The target is the bifunctional RNase H/acid phosphatase from Streptococcus.

Target sequence: MKPTVCGQADLALLGIEMKVIFVRYGEPDYHELEERSYTGFGLDLAPLSEQGRRQAQELCQHPLLRSADLLVSSAMTRALETASYLIRDRQLPLFVEPLLHEWQVYQTGRGNFEKARSLFLENNGALLPSSPIQYETAEEMKARFVDCMAKYRDYQTVVLVAHRMLIRQFVPDKQIDFCQVIECEIEI

Starting minibinder sequence: KTLEQQFNILQNRFFQILDGGSPLTAEEYEEAFAHLEQVVEVINEMKAAGMDPAKVAEHIDNAEFMMKMFDKKMAEEGVKKYSTDGLRAAL

Modelled complex:
């Protein structure tokens, strides 16, 4: 059985083979923060919803997670809470990785995020000089991923609890659901 | 909550519905469309309250983008039950 191959040439420059298991965080609940008028970075405080917690609990039985040597989570609350469910019955170390954050959009608000995503996809991850919204390019996302993965090079199978746009750079699936598990083999 | 706060909540919840999975359920489509209807209502209240026309134009642009994304989701999933044409006309 072949895992999904992440064909990133810059990852291959390191010559270290690592199995990466991406997990998109579970469904977040923004309701309380929205009612309190939190915006921007304050929304990163959001915990999982009740359904998100059920999603994370069900994920614990996923066969791909049995081979993991390490769990690494994005620092965002929704990712960390998802990760907390994955370690409950395991003796896995958990690291919090600041460079594993979601794709960055440099104008705040959910509307700007979605408009930027539309532009990002239309432009194949590039940022045109005339872009009405500034955002992190695909090249920049991949660069920080390579930088952070080097920290974990001594581990063979790493579970990464992360974000849809970042995961999409390595897996060309158009839809990545909450708590979806996607196996990749990456040379770092 | 101010009208801008109401707009932001509706927009956030709308995109959270669209982001939550594929395909969307009939209930999720109904809820997303109801959010679009409420966004149009909030924008018309902004106009009636005399809000800065430049700010109103910004909210209209955002609402039109929401409708574009809703139309795209319907097209991708073969859903034809809803039309945003009337909502665009009401803006």
């Amino acid at each position: 059985m072949k895992p999904t191959v992440c064909g990133q040439a810059d990852l291959a420059l390191l010559g270290i083979e690592m199995k990466v298991i991406f997990v998109r965080y579970g469904e977040p609940d923004y309701h309380e923060l929205e009612e309190r008028s939190y915006t921007g970075f304050g929304l990163d405080l959001a915990p999982l919803s009740e359904q998100g917690r059920r999603q994370a609990q069900e994920l614990c039985q996923h066969p791909l997670l049995r081979s993991a040597d390490l769990l690494v989570s994005s620092a965002m609350t929704r990712a960390l809470e998802t990760a907390s469910y994955l370690i409950r019955d395991r003796q896995l170390p958990l690291f919090v990785e600041p460079l594993l954050h979601e794709w960055q959009v440099y104008q705040t608000g959910r509307g700007n995020f979605e408009k930027a995503r539309s532009l990002f996809l239309e432009n194949n991850g590039a940022l045109l000089p005339s872009s009405p919204i500034q955002y992190e390019t695909a090249e920049e996302m991949k660069a920080r991923f390579v930088d952070c993965m080097a920290k974990y090079r001594d581990y063979q199978t790493v579970v990464l609890v992360a974000h849809r746009m970042l995961i999409r750079q390595f897996v060309p699936d158009k839809q990545i659901d909450f708590c979806q598990v996607i196996e990749c083999e990456i040379e770092i | 909550k101010t009208l801008e706060q109401q707009f932001n909540i509706l927009q956030n919840r709308f995109f959270q519905i669209l982001d939550g999975g594929s395909p969307l359920t009939a209930e999720e489509y109904e809820e997303a469309f109801a959010h679009l209807e409420q966004v149009v209502e909030v924008i018309n209240e902004m106009k009636a309250a005399g809000m800065d026309p430049a700010k109103v134009a910004e909210h209209i642009d955002n609402a039109e983008f929401m409708m574009k994304m809703f139309d795209k989701k319907m097209a991708e999933e073969g859903v034809k039950k809803y039309s945003t044409d009337g909502l665009r006309a009401a803006l």

All structures and outcomes described here are computed predictions, and none has been tested by experiment.

## Trial 1: L18R and E77N

Adding L18R and E77N to the binder should make binding tighter. Neither position, in helices 1 and 3 respectively, holds a steady target contact before or after, so the effect is probably indirect and cannot be assigned to either swap. The binder's Gln16 shifts its hydrogen bond from the backbone of target Pro28 to target Glu34, binder Asp19 settles against target Phe178, and binder Ser22 leaves target Gln175 to hydrogen-bond with target Asp177. This variant becomes the template, the best design so far, on which further swaps are made.

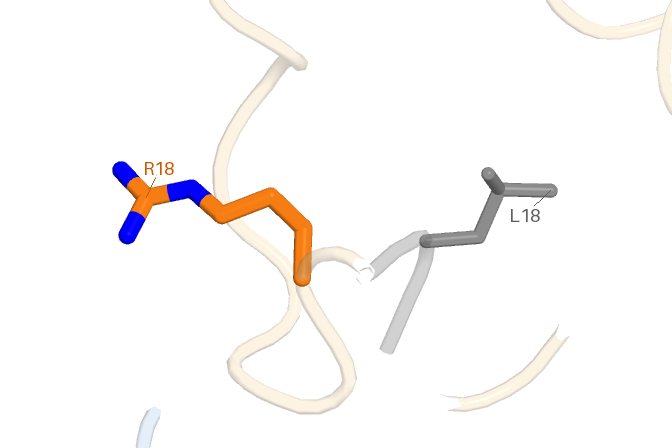
L18R, with no target residue near enough to draw; in the close-ups, old side chains are gray, new ones orange and target residues blue. Throughout, dashed lines are the polar contacts of just the one model drawn; the text follows the consensus of the predictions, so the two can differ.

## Trial 2: Q5S and Q11Y

Applied to the template, Q5S and Q11Y are predicted to disfavor binding strongly. In helix 1, the binder's Gln5 hydrogen-bonds to target Ser37, and its Gln11 rests against target Gly111. The variant cannot be placed reliably on the target. Serine may be too short for the first contact, or tyrosine too bulky for the second, and neither swap is kept.

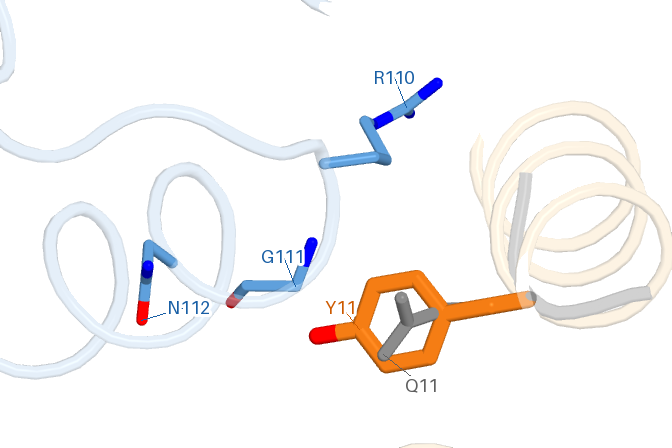
Q11Y, laid onto the template's pose, with target Arg110, Gly111 and Asn112.

## Trial 3: Q16E and G21Q

For Q16E with G21Q, predicted binding to the target is much lower. The binder's Gln16 lies against target Tyr30 and hydrogen-bonds to target Glu34. Glutamate puts a negative charge beside that acid, a plausible source of repulsion. In the following loop, binder Gly21 grazes target Arg164, Gln175 and Asp177, whereas glutamine finds no lasting partner. Among other shifts, binder Arg13 loses its salt bridge to target Glu35, while binder Arg18 gains one to target Glu114. Either swap could be responsible, and the template stands.

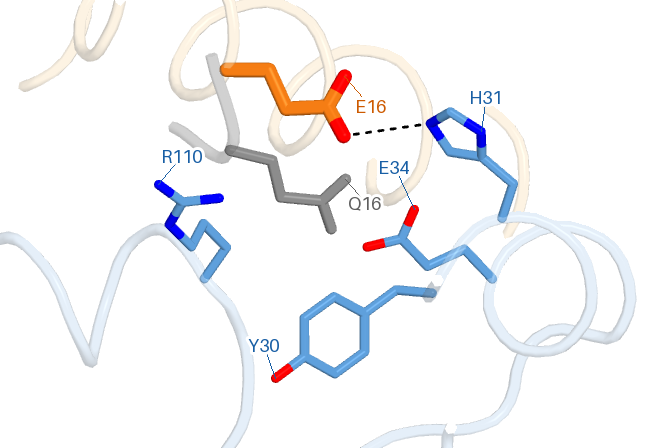
Q16E with target Tyr30, His31, Glu34 and Arg110.

## Trial 4: G20K

Relative to the template, G20K is expected to bind far worse. The binder's loop residue Gly20 lightly touches target Arg24, Ile176, Asp177 and Phe178, while lysine only brushes target Glu27. Backbone hydrogen bonds disappear between binder Asp19 and target Arg24 and Arg164, and between binder Phe15 and target Arg110. Binder Arg18 pairs with target Glu114 but also nears the like charge of target Arg110. The cost may lie in this rearrangement more than in lysine itself, and the swap is dropped.

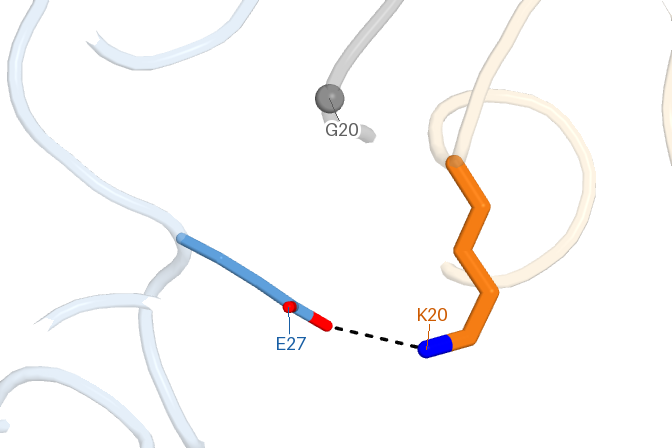
G20K with target Glu27, the old binder laid onto the new pose.

## Trial 5: K1N

Adding K1N to the binder should make binding weaker. At the binder's N-terminus, Lys1 lies against target Glu35 and forms a salt bridge with it. Asparagine makes no steady contact, presumably because it lacks both the reach and the positive charge. The template retains lysine.

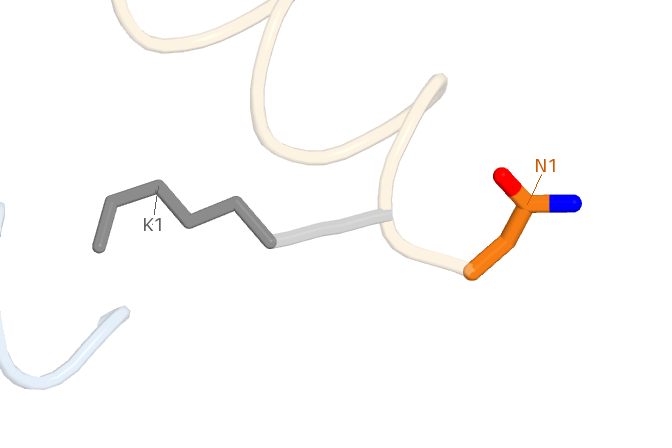
K1N, the old binder laid onto the new pose, with no target residue near enough to draw.

## Trial 6: K73W

Applied to the template, K73W favors binding in the prediction. Neither lysine nor tryptophan at this helix 3 position engages the target consistently, so the contacts do not explain the gain. The swap is carried forward into the template.

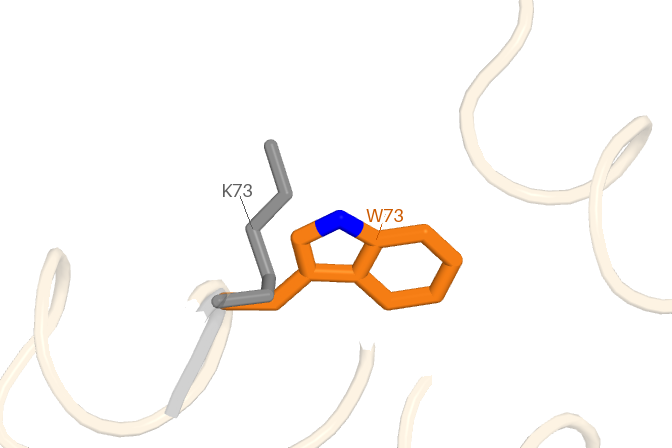
K73W, with no target residue close enough to be shown.

## Trial 7: Q11R and F15N

For Q11R with F15N, computed binding is much lower. In the template's helix 1, Gln11 rests on target Gly111, while Phe15 lies against target Arg110 and Glu114 and has a backbone hydrogen bond with the former. No dependable bound arrangement emerges for the variant. Losing the aromatic ring could be costly, as could adding a positive charge near target Arg110. Both swaps are discarded.

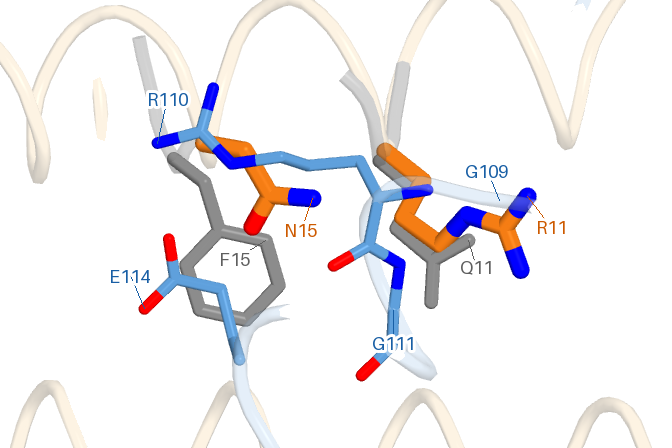
F15N and Q11R, laid onto the template's pose, with target Gly109, Arg110, Gly111 and Glu114.

## Trial 8: I9E and G21E

Relative to the template, I9E with G21E is predicted to bind far worse. The binder's Ile9, in helix 1, sits against target Glu34, and its Gly21 skims target Arg24, Gln175, Ile176 and Asp177. The variant's placement is uncertain, but each new glutamate would lie near a target acid, which suggests repulsion at one or both sites. The template is unchanged.

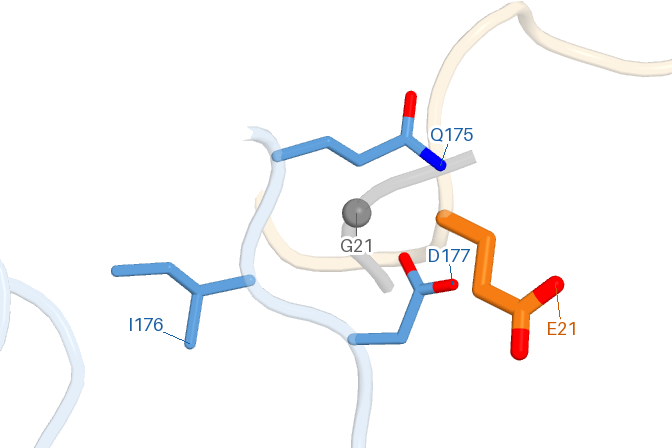
G21E, laid onto the template's pose, with target Gln175, Ile176 and Asp177.

## Trial 9: F15S

Adding F15S alone should make binding much weaker. Serine still touches target Arg110, but loses the backbone hydrogen bond to it and the packing against target Glu114. New salt bridges from binder Asp19 to target Arg24 and Arg164 do not make up the difference. The likely lesson is that a broad ring covers the hydrocarbon stems of the target's Arg110 and Glu114 as a small polar group cannot. Phenylalanine stays in the template.

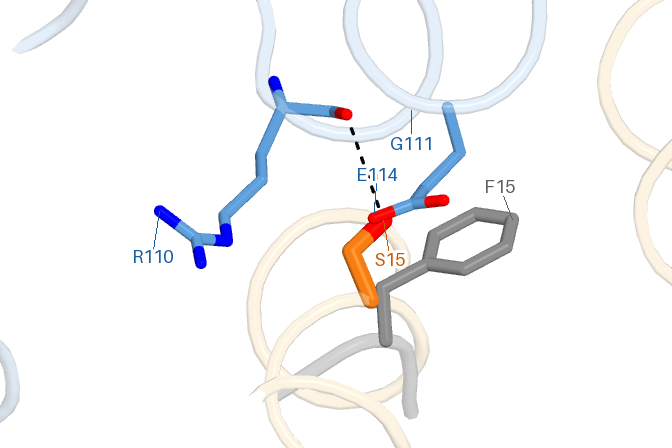
F15S with target Arg110, Gly111 and Glu114.

## Trial 10: G20K and R88K

Applied to the template, G20K with R88K is modelled as roughly binding-neutral. Where binder Gly20 makes only glancing contacts, lysine now lies against target Phe178. Binder position 88, in helix 4, has no steady contact with either side chain. Lysine can therefore be accommodated in the loop, though the contrast with trial 4 could reflect R88K, the template's Trp73 or variation in the predicted pose. Neither swap is adopted.

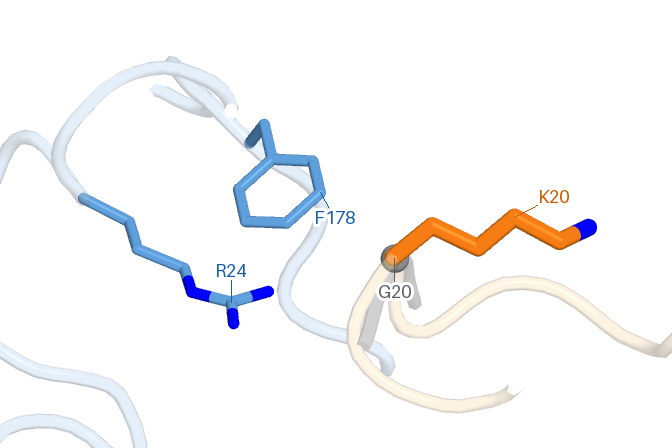
G20K with target Arg24 and Phe178.

## Trial 11: R13Y

For R13Y, expected binding to the target is much lower. From helix 1, the binder's Arg13 forms salt bridges with target Glu34 and Glu35, and both packs against and hydrogen-bonds to target His31. The tyrosine variant finds no convincing position on the target, probably because a neutral ring cannot balance the adjacent acids. The template keeps arginine.

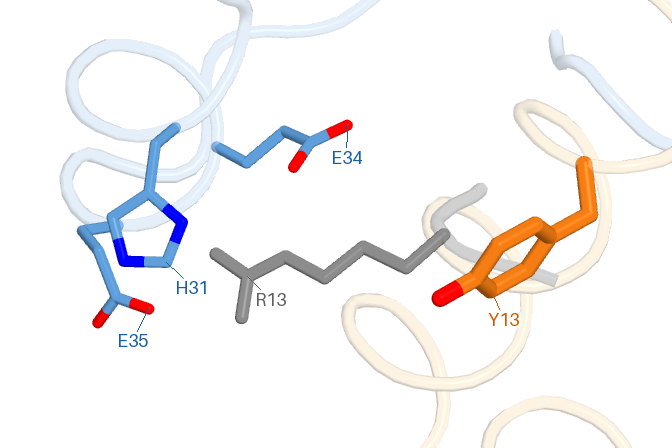
R13Y, laid onto the template's pose, with target His31, Glu34 and Glu35.

## Trial 12: Q5D and D19G

Relative to the template, Q5D with D19G is expected to bind far worse. The binder's Gln5 touches and hydrogen-bonds to target Ser37. Its Asp19, although near the like charge of target Glu114, forms a salt bridge with target Arg110 and backbone hydrogen bonds with target Arg24 and Arg164. The variant yields no reliable complex. Glycine removes the charge and may loosen the loop, while aspartate shortens the side chain facing target Ser37. The two effects cannot be separated, and both swaps are dropped.

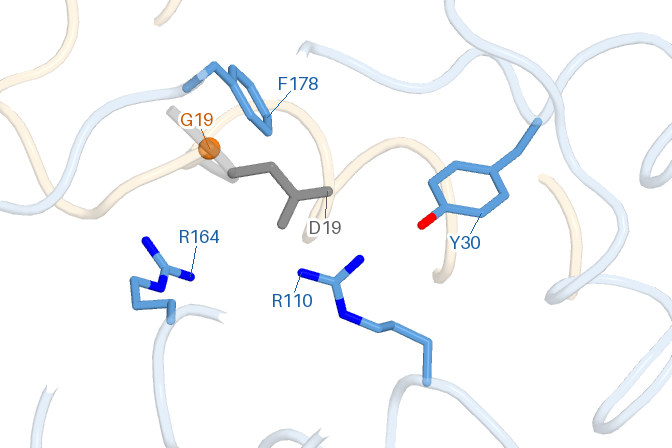
D19G, laid onto the template's pose, with target Tyr30, Arg110, Arg164 and Phe178.

## Trial 13: P23V and D61E

Adding P23V and D61E should leave binding about the same. The binder's loop residue Pro23 grazes target Gln175, and its Asp61, in helix 3, forms a salt bridge with target Lys115. Neither replacement keeps a steady contact, which suggests that these interactions contribute little. The template stays as it is.

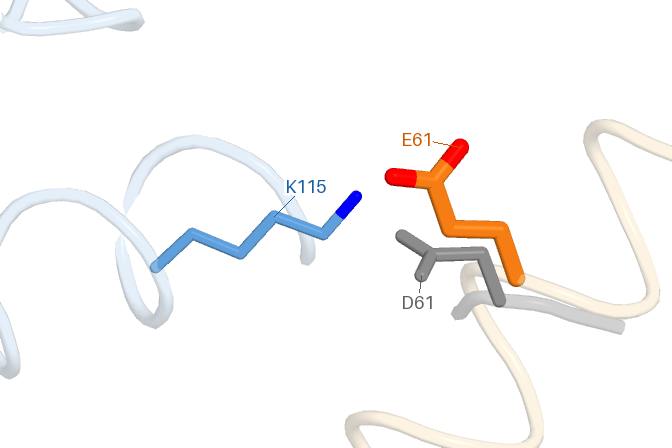
D61E with target Lys115.

## Trial 14: F15Y and A32M

Applied to the template, F15Y and A32M are predicted to favor binding. Tyrosine preserves the ring's packing against target Arg110 and Glu114, although the backbone hydrogen bond to that arginine is lost, as is the contact of binder Phe65 with target Ser118. Set beside F15S, this suggests that the ring matters more than the hydrogen bond. Binder position 32, in helix 2, has no steady target contact before or after. No new contact accounts for the gain, and both swaps enter the template without either being credited alone.

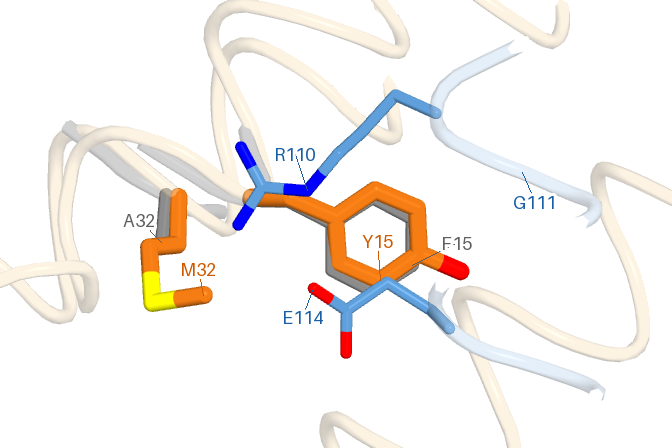
F15Y and A32M with target Arg110, Gly111 and Glu114.

## Trial 15: N12Y

For N12Y, predicted binding is lower. The binder's Asn12, in helix 1, hydrogen-bonds to target Glu34. Tyrosine instead leans on target Glu34 and Arg110, and binder Ile9 loses its contact with that glutamate. A compact amide seems to suit this spot better than a large ring, so asparagine is retained.

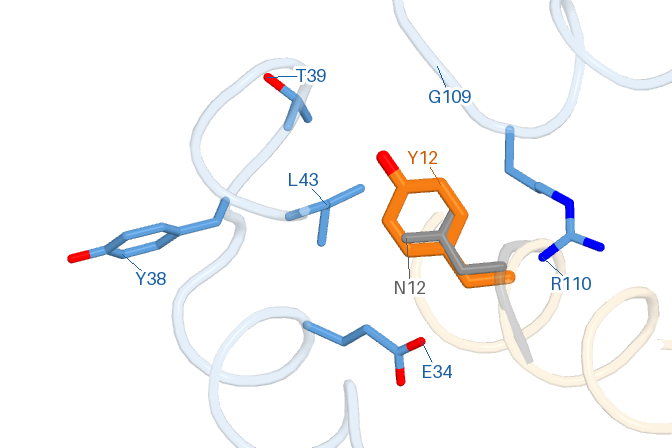
N12Y with target Glu34, Tyr38, Thr39, Leu43, Gly109 and Arg110.

## Trial 16: D61E

Relative to the template, D61E alone is predicted to bind about the same. The salt bridge from binder Asp61 to target Lys115 dwindles to a marginal contact with the longer glutamate. As in trial 13, the bridge appears dispensable, at least while an acid occupies the position. The swap is not carried forward.

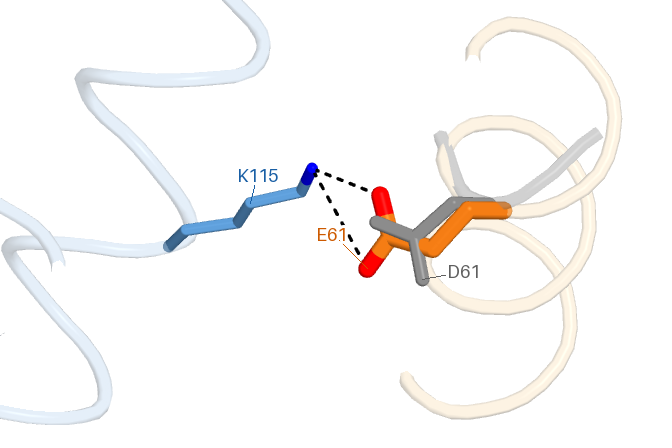
D61E beside target Lys115.

## Trial 17: R13Y

Adding R13Y to the present template should make binding much weaker. Binder Arg13 still rests on target His31 and pairs with target Glu34 and Glu35, and the tyrosine variant again cannot be positioned with confidence. Agreement across two templates strengthens the inference that this site needs a positive charge, and arginine remains.

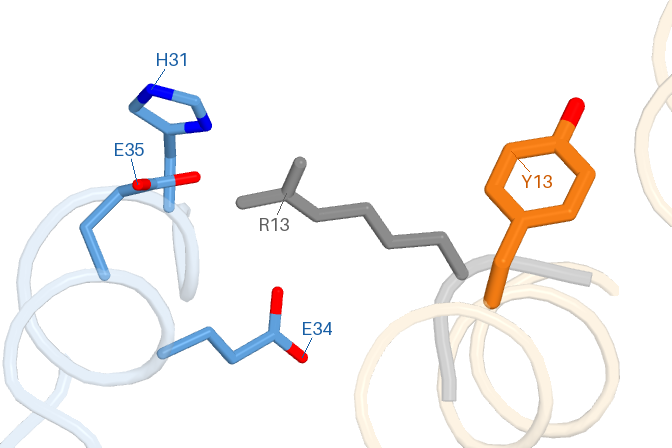
R13Y, overlaid on the template's pose, beside target His31, Glu34 and Glu35.

## Trial 18: Q16H and N62V

Applied to the template, Q16H and N62V disfavor binding in the prediction. Histidine keeps the contacts of binder Gln16 with target Tyr30 and Glu34 and adds a hydrogen bond to target Arg110. Binder Gly20 gains a backbone hydrogen bond to target Arg164, but binder Asn12 loses its bond to target Glu34. In helix 3, valine gives up the hydrogen bond from binder Asn62 to target Lys115, and binder Asp61 loses its salt bridge to the same lysine. These losses may outweigh the gains, though neither swap is isolated, and neither is kept.

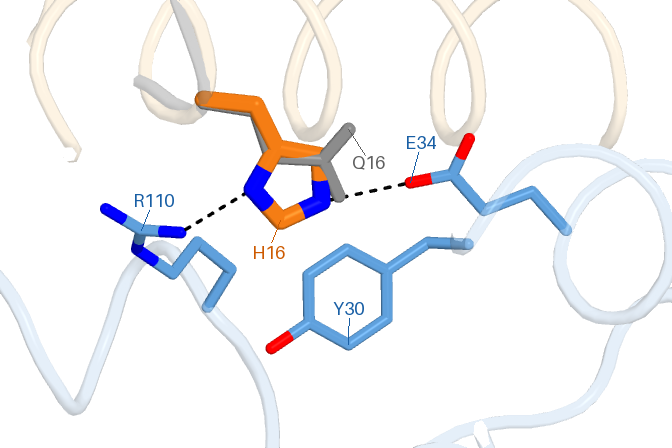
Q16H with target Tyr30, Glu34 and Arg110.

## The final design and the target's preferences

The best design is the template from trial 14. It carries L18R, E77N, K73W, F15Y and A32M, and is predicted to bind far better than the starting minibinder, with a confidently modelled interface.

Final sequence: KTLEQQFNILQNRFYQIRDGGSPLTAEEYEEMFAHLEQVVEVINEMKAAGMDPAKVAEHIDNAEFMMKMFDKWMAENGVKKYSTDGLRAAL

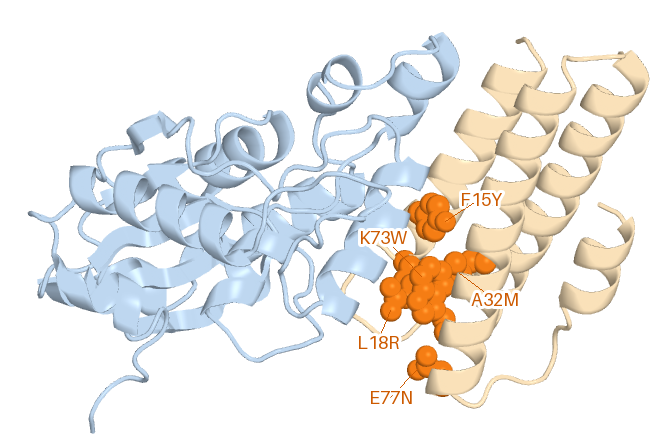
The whole final complex, with the target pale blue, the binder pale orange and side chains that differ from the start as orange spheres.

Of the retained swaps, only F15Y contacts the target steadily, so the predictions favor preserving the chemistry of the interface while varying positions outside it. Helix 1 carries much of that interface. Opposite the target's acidic Glu34 and Glu35, they favor positive charges at binder positions 1 and especially 13, and neutral hydrogen-bonding amides at 12 and 16. Against target Arg110 and Glu114, they favor an aromatic ring at binder position 15. The binder's Gln5, Ile9 and Gln11 also appear worth keeping, although that evidence comes only from paired swaps.

In the binder's loop, the favored arrangement places an acidic Asp19 among the target's arginines, with the small Gly21 and Ser22 hydrogen-bonded to target Asp177. In helix 3, it sets the binder's polar Asn62 and aromatic Phe65 against target Lys115, while binder position 61 accepts either acid. The predictions argue against placing new acids near target Glu34 or Asp177 and, on the binder, against a small polar residue at position 15 or tyrosine at position 12 or 13.